The target is a carrier domain-containing protein from Pseudomonadota.

Target sequence: MNENTVGTHTIDEIILIISEVLQLSDRVRQRMTAETQLLGAVPEFDSMAVVSVITALEEHYGFVIDDDEVEASTFETVGSLVDFVNGKLL

Starting antibody Fv, numbered sequentially along each chain: VH: EVKLLESGPGLVAPSESLSITCTISGFSRPVPSISWIRQPPGKGLEWLGVIFRKGRTRFNSLFKSRLSITRDNSKSQVFLEMDSLQTDDTAMYYCAKTGYFSILDYWGQGTSVTVSS VL: EIVMTQSPKFMSTSIGDRVNITCKATQNVGFSLTWYQQKPGQSPQALIFLAAILYTGVPARFTGSGSGTDFTLTINNVKSEDLADYFCLQALNGIMTFGSGTKLEIK

A model of the two together, with the target as the first chain:
């Protein structure tokens, strides 16, 4: 994984990860943007989904997420999650 | 399993300082983020502050001028220092592990501190 | 600076009842809200995090709802072991504030 190219494609990768974990339809996935809300807007986003997304991010990007690094704001929108991931990759 | 144990002085004279140690065991290193919480007798919970894994701290603004939180990873310990205690600082003092989403998921049993002359 | 106000302060209920406990924030805290249960003589235990997500091992009769400033903990089919104090906790930007607390008594 090349750290220098992450910012360009990170949103597409994160949308795919979220869609796979939550088993979202292709129609829902294709409409997702940085402004798409996650918490409170996607009923599939439960305790198992949150942990599965964290695990999938760790596996995909090869970093470790400490317990204290993740806040509710991290999962507010697709964009906030992208920002968190970009911060980890620097 | 993860365990936290508070150790404190029990009795403190007014205007003196409080020092409490949280000893943490049962998890991989380094020592996790630890919050301090107190509960005056018969009253609710008050969050005092947190020290993160990397040593950064955040404090409840009501207590910030009197608090210090430090950590010693080699001993698996976190320390709470509070200055200028008064009788209304009498409380049960807890340390708790701060996890994902700021959940306080593991708590110690607490240590009772009485401020009296 | 964010104040969390719980209602009611006291509630007496019967086994089998449905109970609602509310928590109101003075500012928008999004979903950054956790509910805790403290049984007599015990340390608090997490029930619900991110306003509505059940913590591991918590019975499904506990539910949480709300976002922003208004939050509710609901206990369905109250049982004798639910005798406890209940607290909400907001944690916006890593600064935490507990609600004032609700004492639930079982008749």
């Amino acid at each position: 994984m090349n750290e220098n190219t992450v910012g360009t494609h990170t949103i597409d990768e994160i949308i795919l990860i979220i869609s796979e974990v939550l088993q979202l339809s292709d129609r829902v996935r294709q409409r997702m943007t940085a402004e798409t809300q996650l918490l409170g807007a996607v009923p599939e986003f439960d305790s198992m989904a949150v942990v599965s997304v964290i695990t999938a991010l760790e596996e995909h990007y090869g970093f470790v997420i400490d317990d204290d690094e993740v806040e509710a704001s991290t999962f507010e929108t697709v964009g906030s999650l992208v920002d968190f991931v970009n911060g980890k990759l620097l | 399993e993860v365990k936290l144990l508070e150790s404190g002085p029990g009795l403190v004279a007014p205007s003196e300082s409080l020092s409490i140690t949280c000893t943490i065991s049962g998890f991989s290193r380094p020592v996790p983020s630890i919050s301090w919480i107190r509960q005056p007798p018969g009253k609710g919970l008050e969050w005092l502050g947190v020290i993160f894994r990397k040593g950064r701290t955040r404090f409840n603004s009501l207590f910030k001028s009197r608090l210090s939180i430090t950590r010693d990873n080699s001993k698996s310990q976190v320390f709470l220092e509070m200055d200028s205690l008064q009788t209304d600082d009498t409380a049960m003092y807890y340390c708790a592990k701060t996890g994902y989403f700021s959940i306080l998921d593991y708590w110690g049993q607490g240590t009772s501190v009485t401020v009296s002359s | 600076e964010i104040v969390m106000t719980q209602s009611p302060k006291f509630m007496s209920t019967s086994i089998g009842d449905r109970v609602n406990i509310t928590c109101k924030a003075t500012q928008n805290v999004g979903f950054s809200l956790t509910w805790y249960q403290q049984k007599p003589g015990q340390s608090p235990q997490a029930l619900i995090f991110l306003a509505a997500i059940l913590y591991t091992g918590v019975p499904a009769r506990f539910t949480g709802s709300g976002s922003g400033t208004d939050f509710t903990l609901t206990i369905n089919n109250v049982k004798s072991e639910d005798l406890a104090d209940y607290f909400c906790l907001q944690a916006l930007n890593g600064i935490m504030t507990f609600g004032s607390g609700t004492k639930l008594e079982i008749k």

All structures and binding effects described here are computed predictions, and none has been measured.

Trial 1 applies heavy-chain T98K+Y100W and light-chain A91K to the starting design, the initial reference. Heavy-chain Y100, in CDR-H3, rests against target I54, D66, D67 and V70 and hydrogen-bonds to the I65 backbone. Heavy-chain T98 grazes target D67, while light-chain A91 makes no consistent contact. Predicted affinity decreases sharply, and no reliable complex emerges. The larger indole or either new charge could be responsible, but their effects cannot be separated.

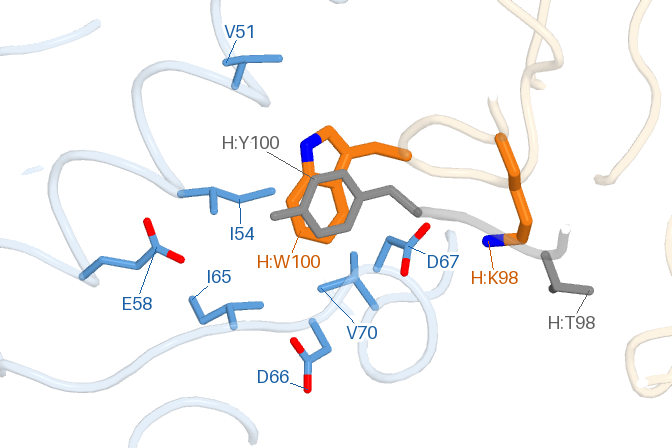
Heavy-chain Y100W and T98K, with old side chains in gray, new ones in orange, and target residues including I54, I65, D66, D67 and V70 in blue. Throughout, dashed lines are the polar contacts of just the one model drawn; the text counts only contacts that most of the models share.

Trial 2 introduces light-chain A52S at a CDR-L2 position with no consistent target contact. The replacement is predicted to be tolerated, without benefit, and is not kept. Serine does not engage the target either, although heavy-chain R56 gains a salt bridge to target D68.

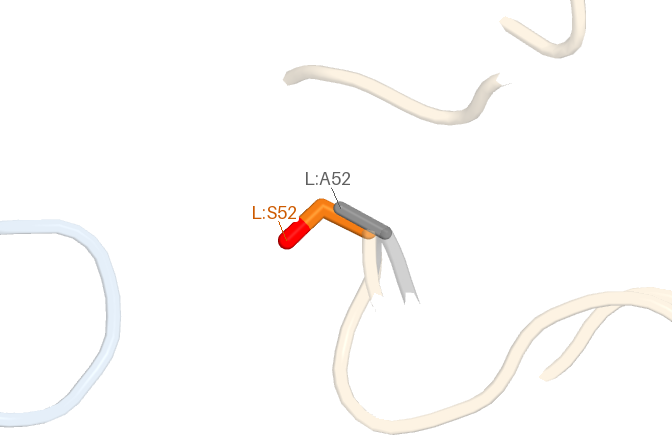
Light-chain A52S, with no target residue close enough to show.

Trial 3 tests heavy-chain R56K in CDR-H2, where the reference arginine has no regular partner on the target. The change is predicted to improve binding, and this variant becomes the reference. Lysine preserves the positive charge but also lacks a steady partner, so the contacts do not explain the gain.

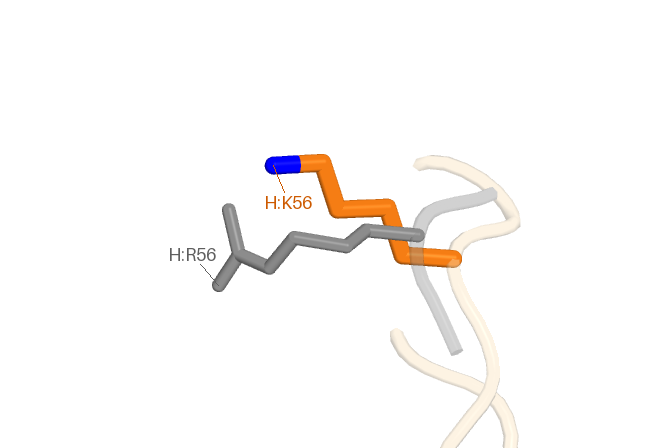
Heavy-chain R56K, with no target residue within drawing range.

In trial 4, light-chain L50W replaces a CDR-L2 leucine that lies against target L39 and A72. It is predicted to be severely damaging and is discarded. The antibody can no longer be placed with confidence, possibly because tryptophan is too bulky for the space leucine fills.

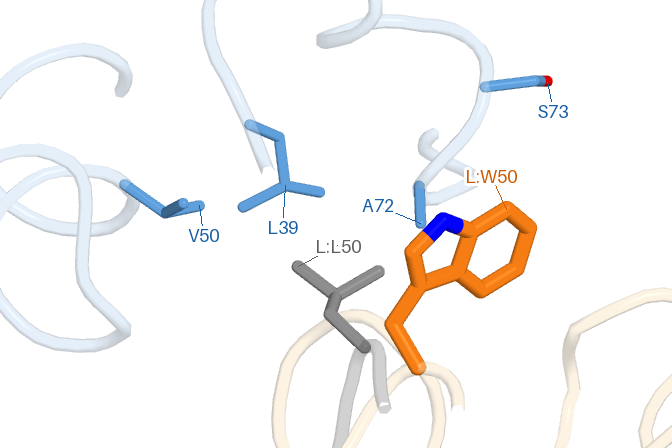
Light-chain L50W beside target L39, V50, A72 and S73.

Trial 5 makes heavy-chain F101L in CDR-H3. The phenylalanine contacts target V50, V70, E71, A72 and F75, and its backbone hydrogen-bonds to that of V70. The variant is far less likely to bind, by the model, and the reference stands. No dependable binding mode is found, which suggests that the smaller leucine cannot cover this largely nonpolar patch as the aromatic ring does.

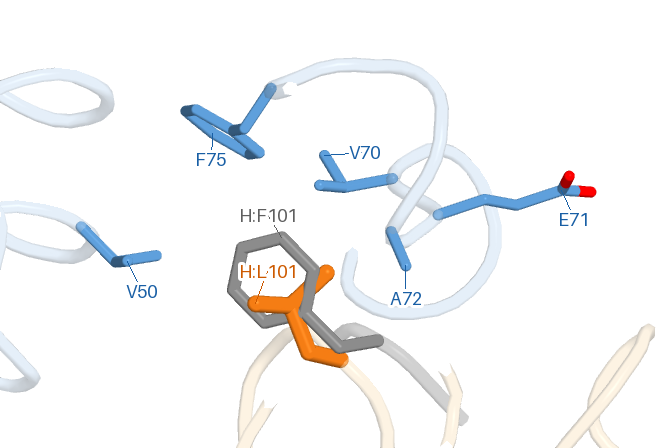
Heavy-chain F101L among target V50, V70, E71, A72 and F75.

Trial 6, light-chain I53N, alters a CDR-L2 residue that leans on target D46 and S47. It is expected to reduce affinity greatly and is dropped. Asparagine contacts target L39 instead. Other contacts rearrange: heavy-chain R53 gives up target D68 and forms a salt bridge to D66, while heavy-chain F101 loses its hydrogen bond to target V70. The branched, nonpolar isoleucine may help hold the antibody in register.

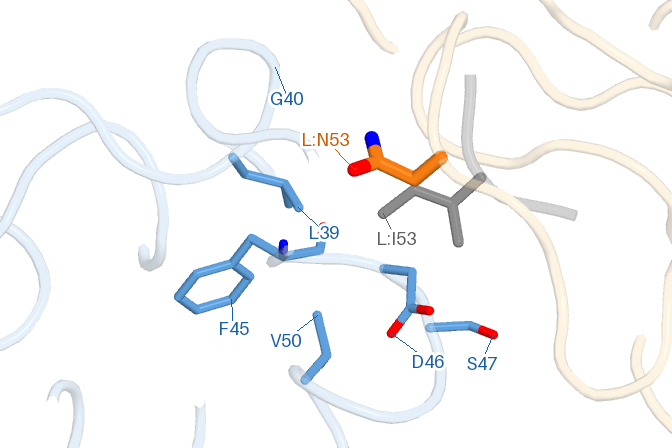
Light-chain I53N near target L39, F45, D46 and S47.

Trial 7 combines heavy-chain S33Y+G99Y+F101V. In the reference, S33 touches and hydrogen-bonds to target D68, G99 brushes target D67, and F101 fills the nonpolar patch. The set is predicted to impair binding severely and is rejected. No credible complex results. Two new rings may crowd the interface while valine underfills the patch, though no single replacement can be blamed.

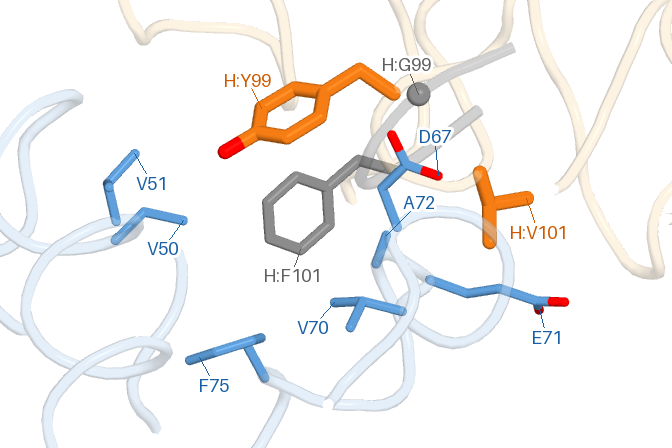
Heavy-chain F101V and G99Y overlaid on the reference pose, with target residues including V50, D67, V70 and F75.

Trial 8 introduces light-chain G94F in CDR-L3, where glycine only just reaches target E71. Predicted affinity increases, and the replacement joins heavy-chain R56K in the reference. The ring lies against E71, and neighboring light-chain N93 gains a backbone hydrogen bond to the same residue. Phenylalanine probably adds buried surface, since even glutamate offers nonpolar methylene groups for packing.

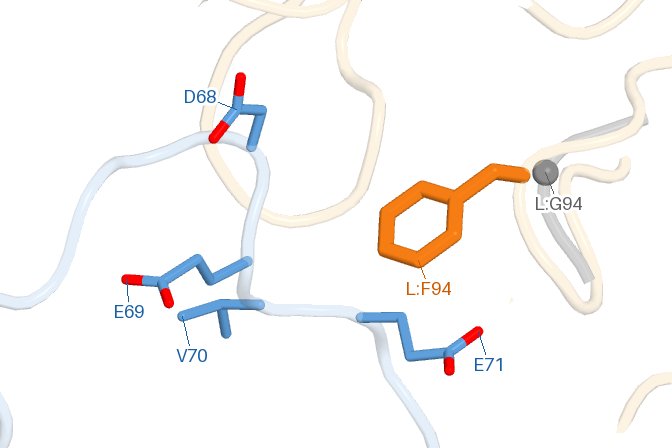
Light-chain G94F beside target D68, E69, V70 and E71.

Trial 9 introduces light-chain G30L in CDR-L1, where glycine lightly touches target E76. Predicted affinity decreases steeply, so glycine stays. Leucine merely skims target S73. Heavy-chain S33 and R53 lose their hydrogen bonds to target D68, while new contacts include a salt bridge from heavy-chain K56 to D68. The added side chain may distort the loop or shift the antibody while contributing little packing.

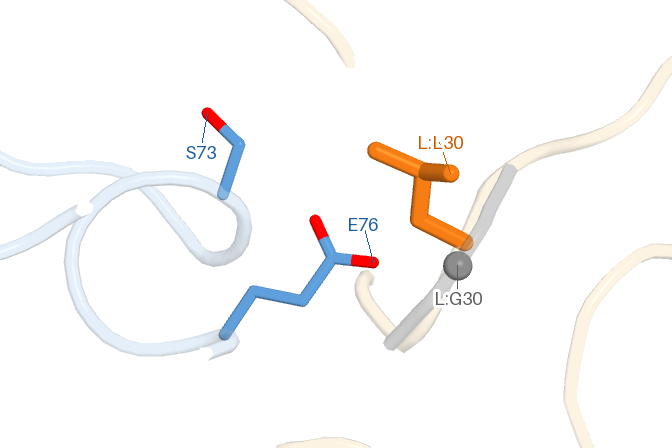
Light-chain G30L with target S73 and E76.

Trial 10 tests light-chain L54R at a CDR-L2 site in marginal contact with target S47. Predicted affinity is essentially unchanged, and the reference is retained. Arginine makes the same marginal contact, so its charge probably finds no partner.

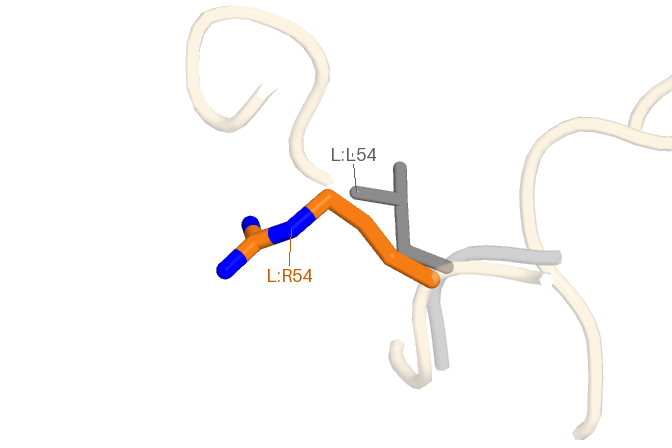
Light-chain L54R, with no target residue near enough to draw.

In trial 11, light-chain V29I enlarges a CDR-L1 residue that has no persistent target contact. The variant is about as likely to bind as the reference, by the model, and is not adopted. Isoleucine also stays out of the interface, consistent with a neutral effect.

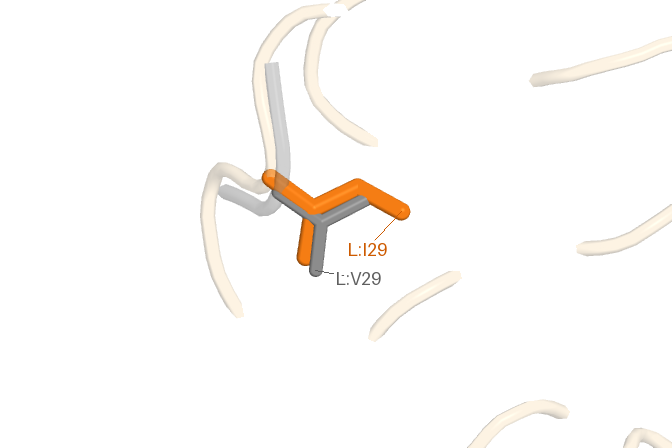
Light-chain V29I, with no target residue close enough to appear.

Trial 12, light-chain F31Y, adds a hydroxyl to a CDR-L1 ring that sits on target L39 and G40. It is predicted to be tolerated but no better, and phenylalanine remains. Tyrosine preserves the packing and hydrogen-bonds to the L39 backbone, a gain perhaps offset by the cost of stripping water from the hydroxyl.

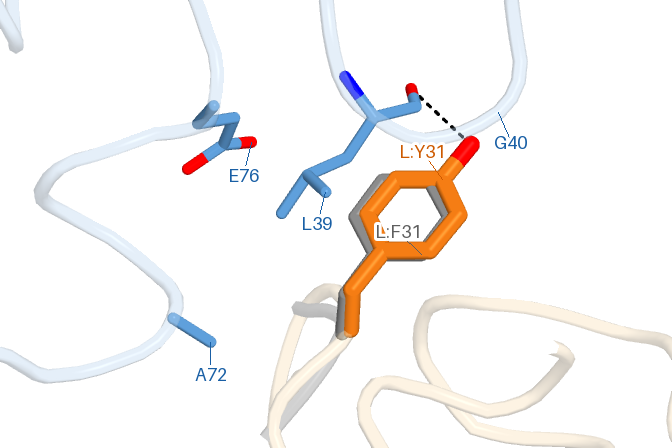
Light-chain F31Y near target L39, G40, A72 and E76.

Trial 13 makes light-chain S32I at the next CDR-L1 position, where serine grazes target A72. This is expected to reduce affinity substantially and is not retained. The bound arrangement becomes uncertain, and a plausible reason is that the site lacks room for a larger, β-branched side chain.

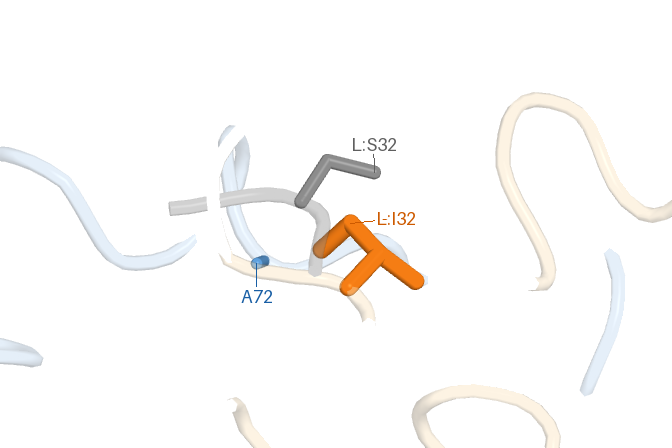
Light-chain S32I next to target A72.

Trial 14, light-chain L50I, revisits the leucine that meets target L39 and A72. The replacement is predicted to impair binding, and leucine stays. Isoleucine keeps the L39 contact but loses A72. Together with the tryptophan result, this suggests that the site depends on side-chain shape as well as hydrophobicity.

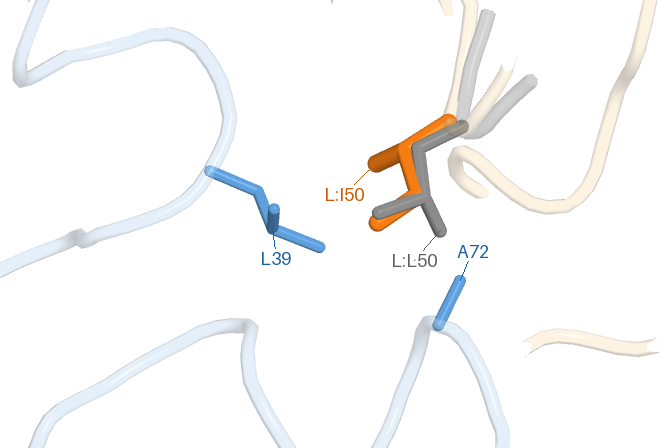
Light-chain L50I with target L39 and A72.

Trial 15 places light-chain L92D in CDR-L3, where leucine makes slight contact with target E71. Predicted affinity stays about level, and the reference is unchanged. Aspartate brings a negative charge close to E71. Elsewhere, heavy-chain contacts with target D66 to D68 reshuffle, including a new salt bridge from heavy-chain K54 to D66, which may offset any repulsion.

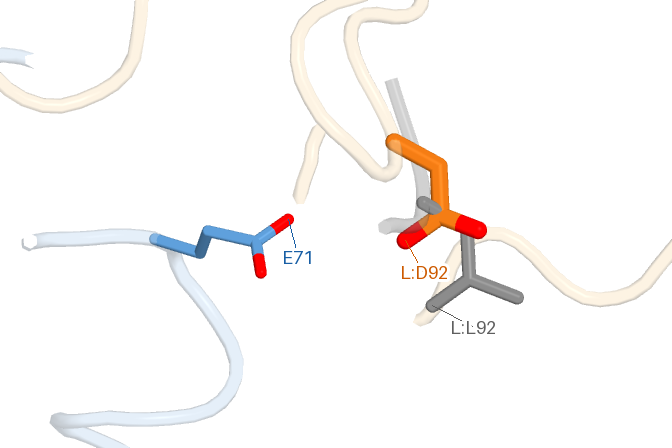
Light-chain L92D beside target E71.

Trial 16 repeats heavy-chain F101L, now in a reference carrying light-chain F94. Heavy-chain F101 still contacts target V50, V70, E71, A72 and F75. The replacement is predicted to be damaging, though less so than in trial 5, and is rejected. Leucine occupies the patch but loses A72 and the backbone hydrogen bond to V70, and contacts around target D66 to D68 shift. Light-chain F94 may steady the complex enough to cushion the loss of the ring.

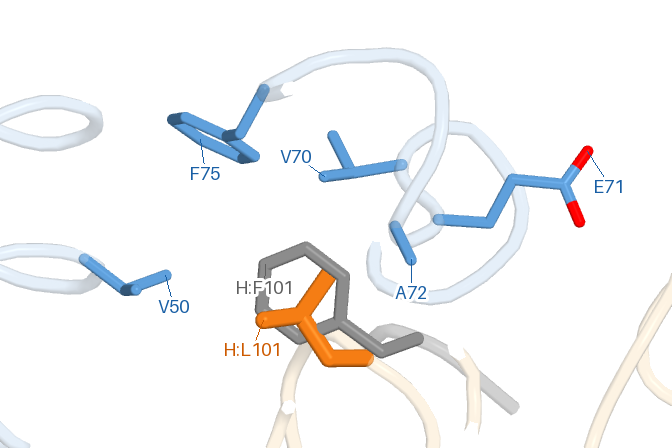
Heavy-chain F101L with target V50, V70, E71, A72 and F75.

Trial 17 joins heavy-chain Y100M+F101E with light-chain F94Y. In the reference, heavy-chain Y100 contacts target I54, D67 and V70, heavy-chain F101 covers the nonpolar patch, and light-chain F94 rests on target E71. The variant is much less likely to bind, by the model, and is set aside. It yields no trustworthy complex. Placing glutamate in a nonpolar patch on an acidic target is a likely cause, although the other replacements may contribute.

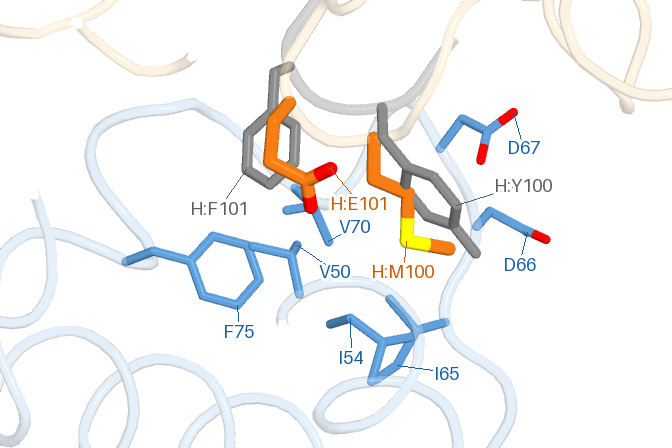
Heavy-chain F101E and Y100M with target residues including V50, I54, D67, V70 and F75.

Trial 18 joins heavy-chain R53S with light-chain V29I+L54I. Heavy-chain R53, in CDR-H2, touches target D66 and D68, with a salt bridge to D67 and a backbone hydrogen bond to D68. Light-chain V29 has no steady contact, and light-chain L54 brushes target S47. The combination is expected to enhance affinity and becomes the reference. Serine has no regular target partner, and neither isoleucine adds a contact. However, heavy-chain K54 gains a salt bridge to target D66, and heavy-chain Y100 now lies against target I65 and regains the backbone hydrogen bond seen at the start. Heavy-chain S33 loses its hydrogen bond to target D68, and heavy-chain K97 its salt bridge to target D67. Removing the long arginine may let the loops settle more favorably, but its effect is not isolated, even though V29I alone appears neutral in trial 11.

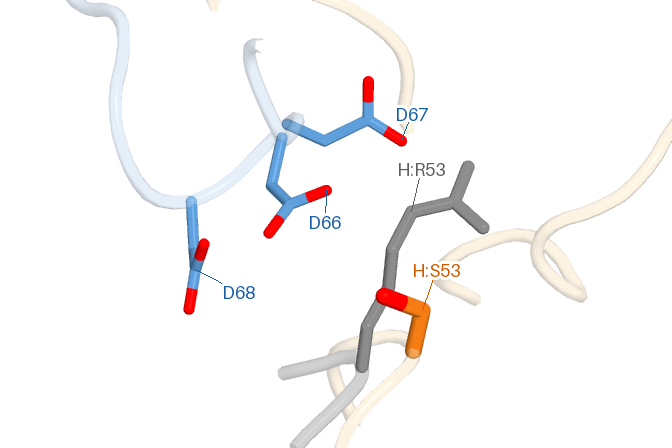
Heavy-chain R53S near target D66, D67 and D68.

The best design overall carries heavy-chain R53S+R56K and light-chain V29I+L54I+G94F. It is far more likely to bind than the starting design, by the model, although confidence in its interface is only moderate.

Final sequence: VH: EVKLLESGPGLVAPSESLSITCTISGFSRPVPSISWIRQPPGKGLEWLGVIFSKGKTRFNSLFKSRLSITRDNSKSQVFLEMDSLQTDDTAMYYCAKTGYFSILDYWGQGTSVTVSS VL: EIVMTQSPKFMSTSIGDRVNITCKATQNIGFSLTWYQQKPGQSPQALIFLAAIIYTGVPARFTGSGSGTDFTLTINNVKSEDLADYFCLQALNFIMTFGSGTKLEIK

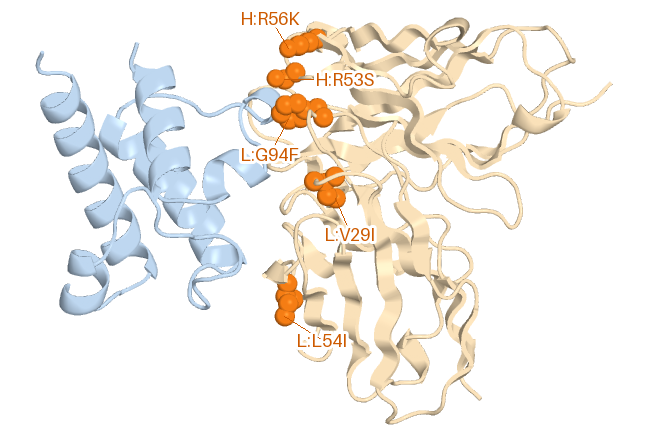
The whole final complex, with the target in pale blue, the antibody in pale orange and side chains that differ from the start as orange spheres.

Against this target, the predictions favor an interface built around aromatic residues. Heavy-chain F101 covers target V50, I54, V70, E71, A72 and F75, and leucine is a poorer substitute in both backgrounds tested. Heavy-chain Y100 spans target I54, I65 to D67 and V70, although it is never replaced alone. Light-chain position 94 favors phenylalanine over glycine, and the ring ultimately reaches target D68, V70 and E71.

Around this core, the predictions favor closely fitting light-chain residues: leucine at 50 against target L39 and A72, isoleucine at 53 against target D46 and S47, and either phenylalanine or tyrosine at 31 against target L39 and G40. Along the target's acidic stretch, heavy-chain K54 pairs with D66 and heavy-chain F52 lies against D68, while arginine at heavy-chain 53 appears dispensable.

The changes to avoid, according to the model, are added bulk at light-chain G30, S32 or L50, altered branching at light-chain L50, a polar residue such as asparagine at light-chain I53, and loss of the ring at heavy-chain F101. An extra hydrogen bond or salt bridge does not by itself ensure higher predicted affinity.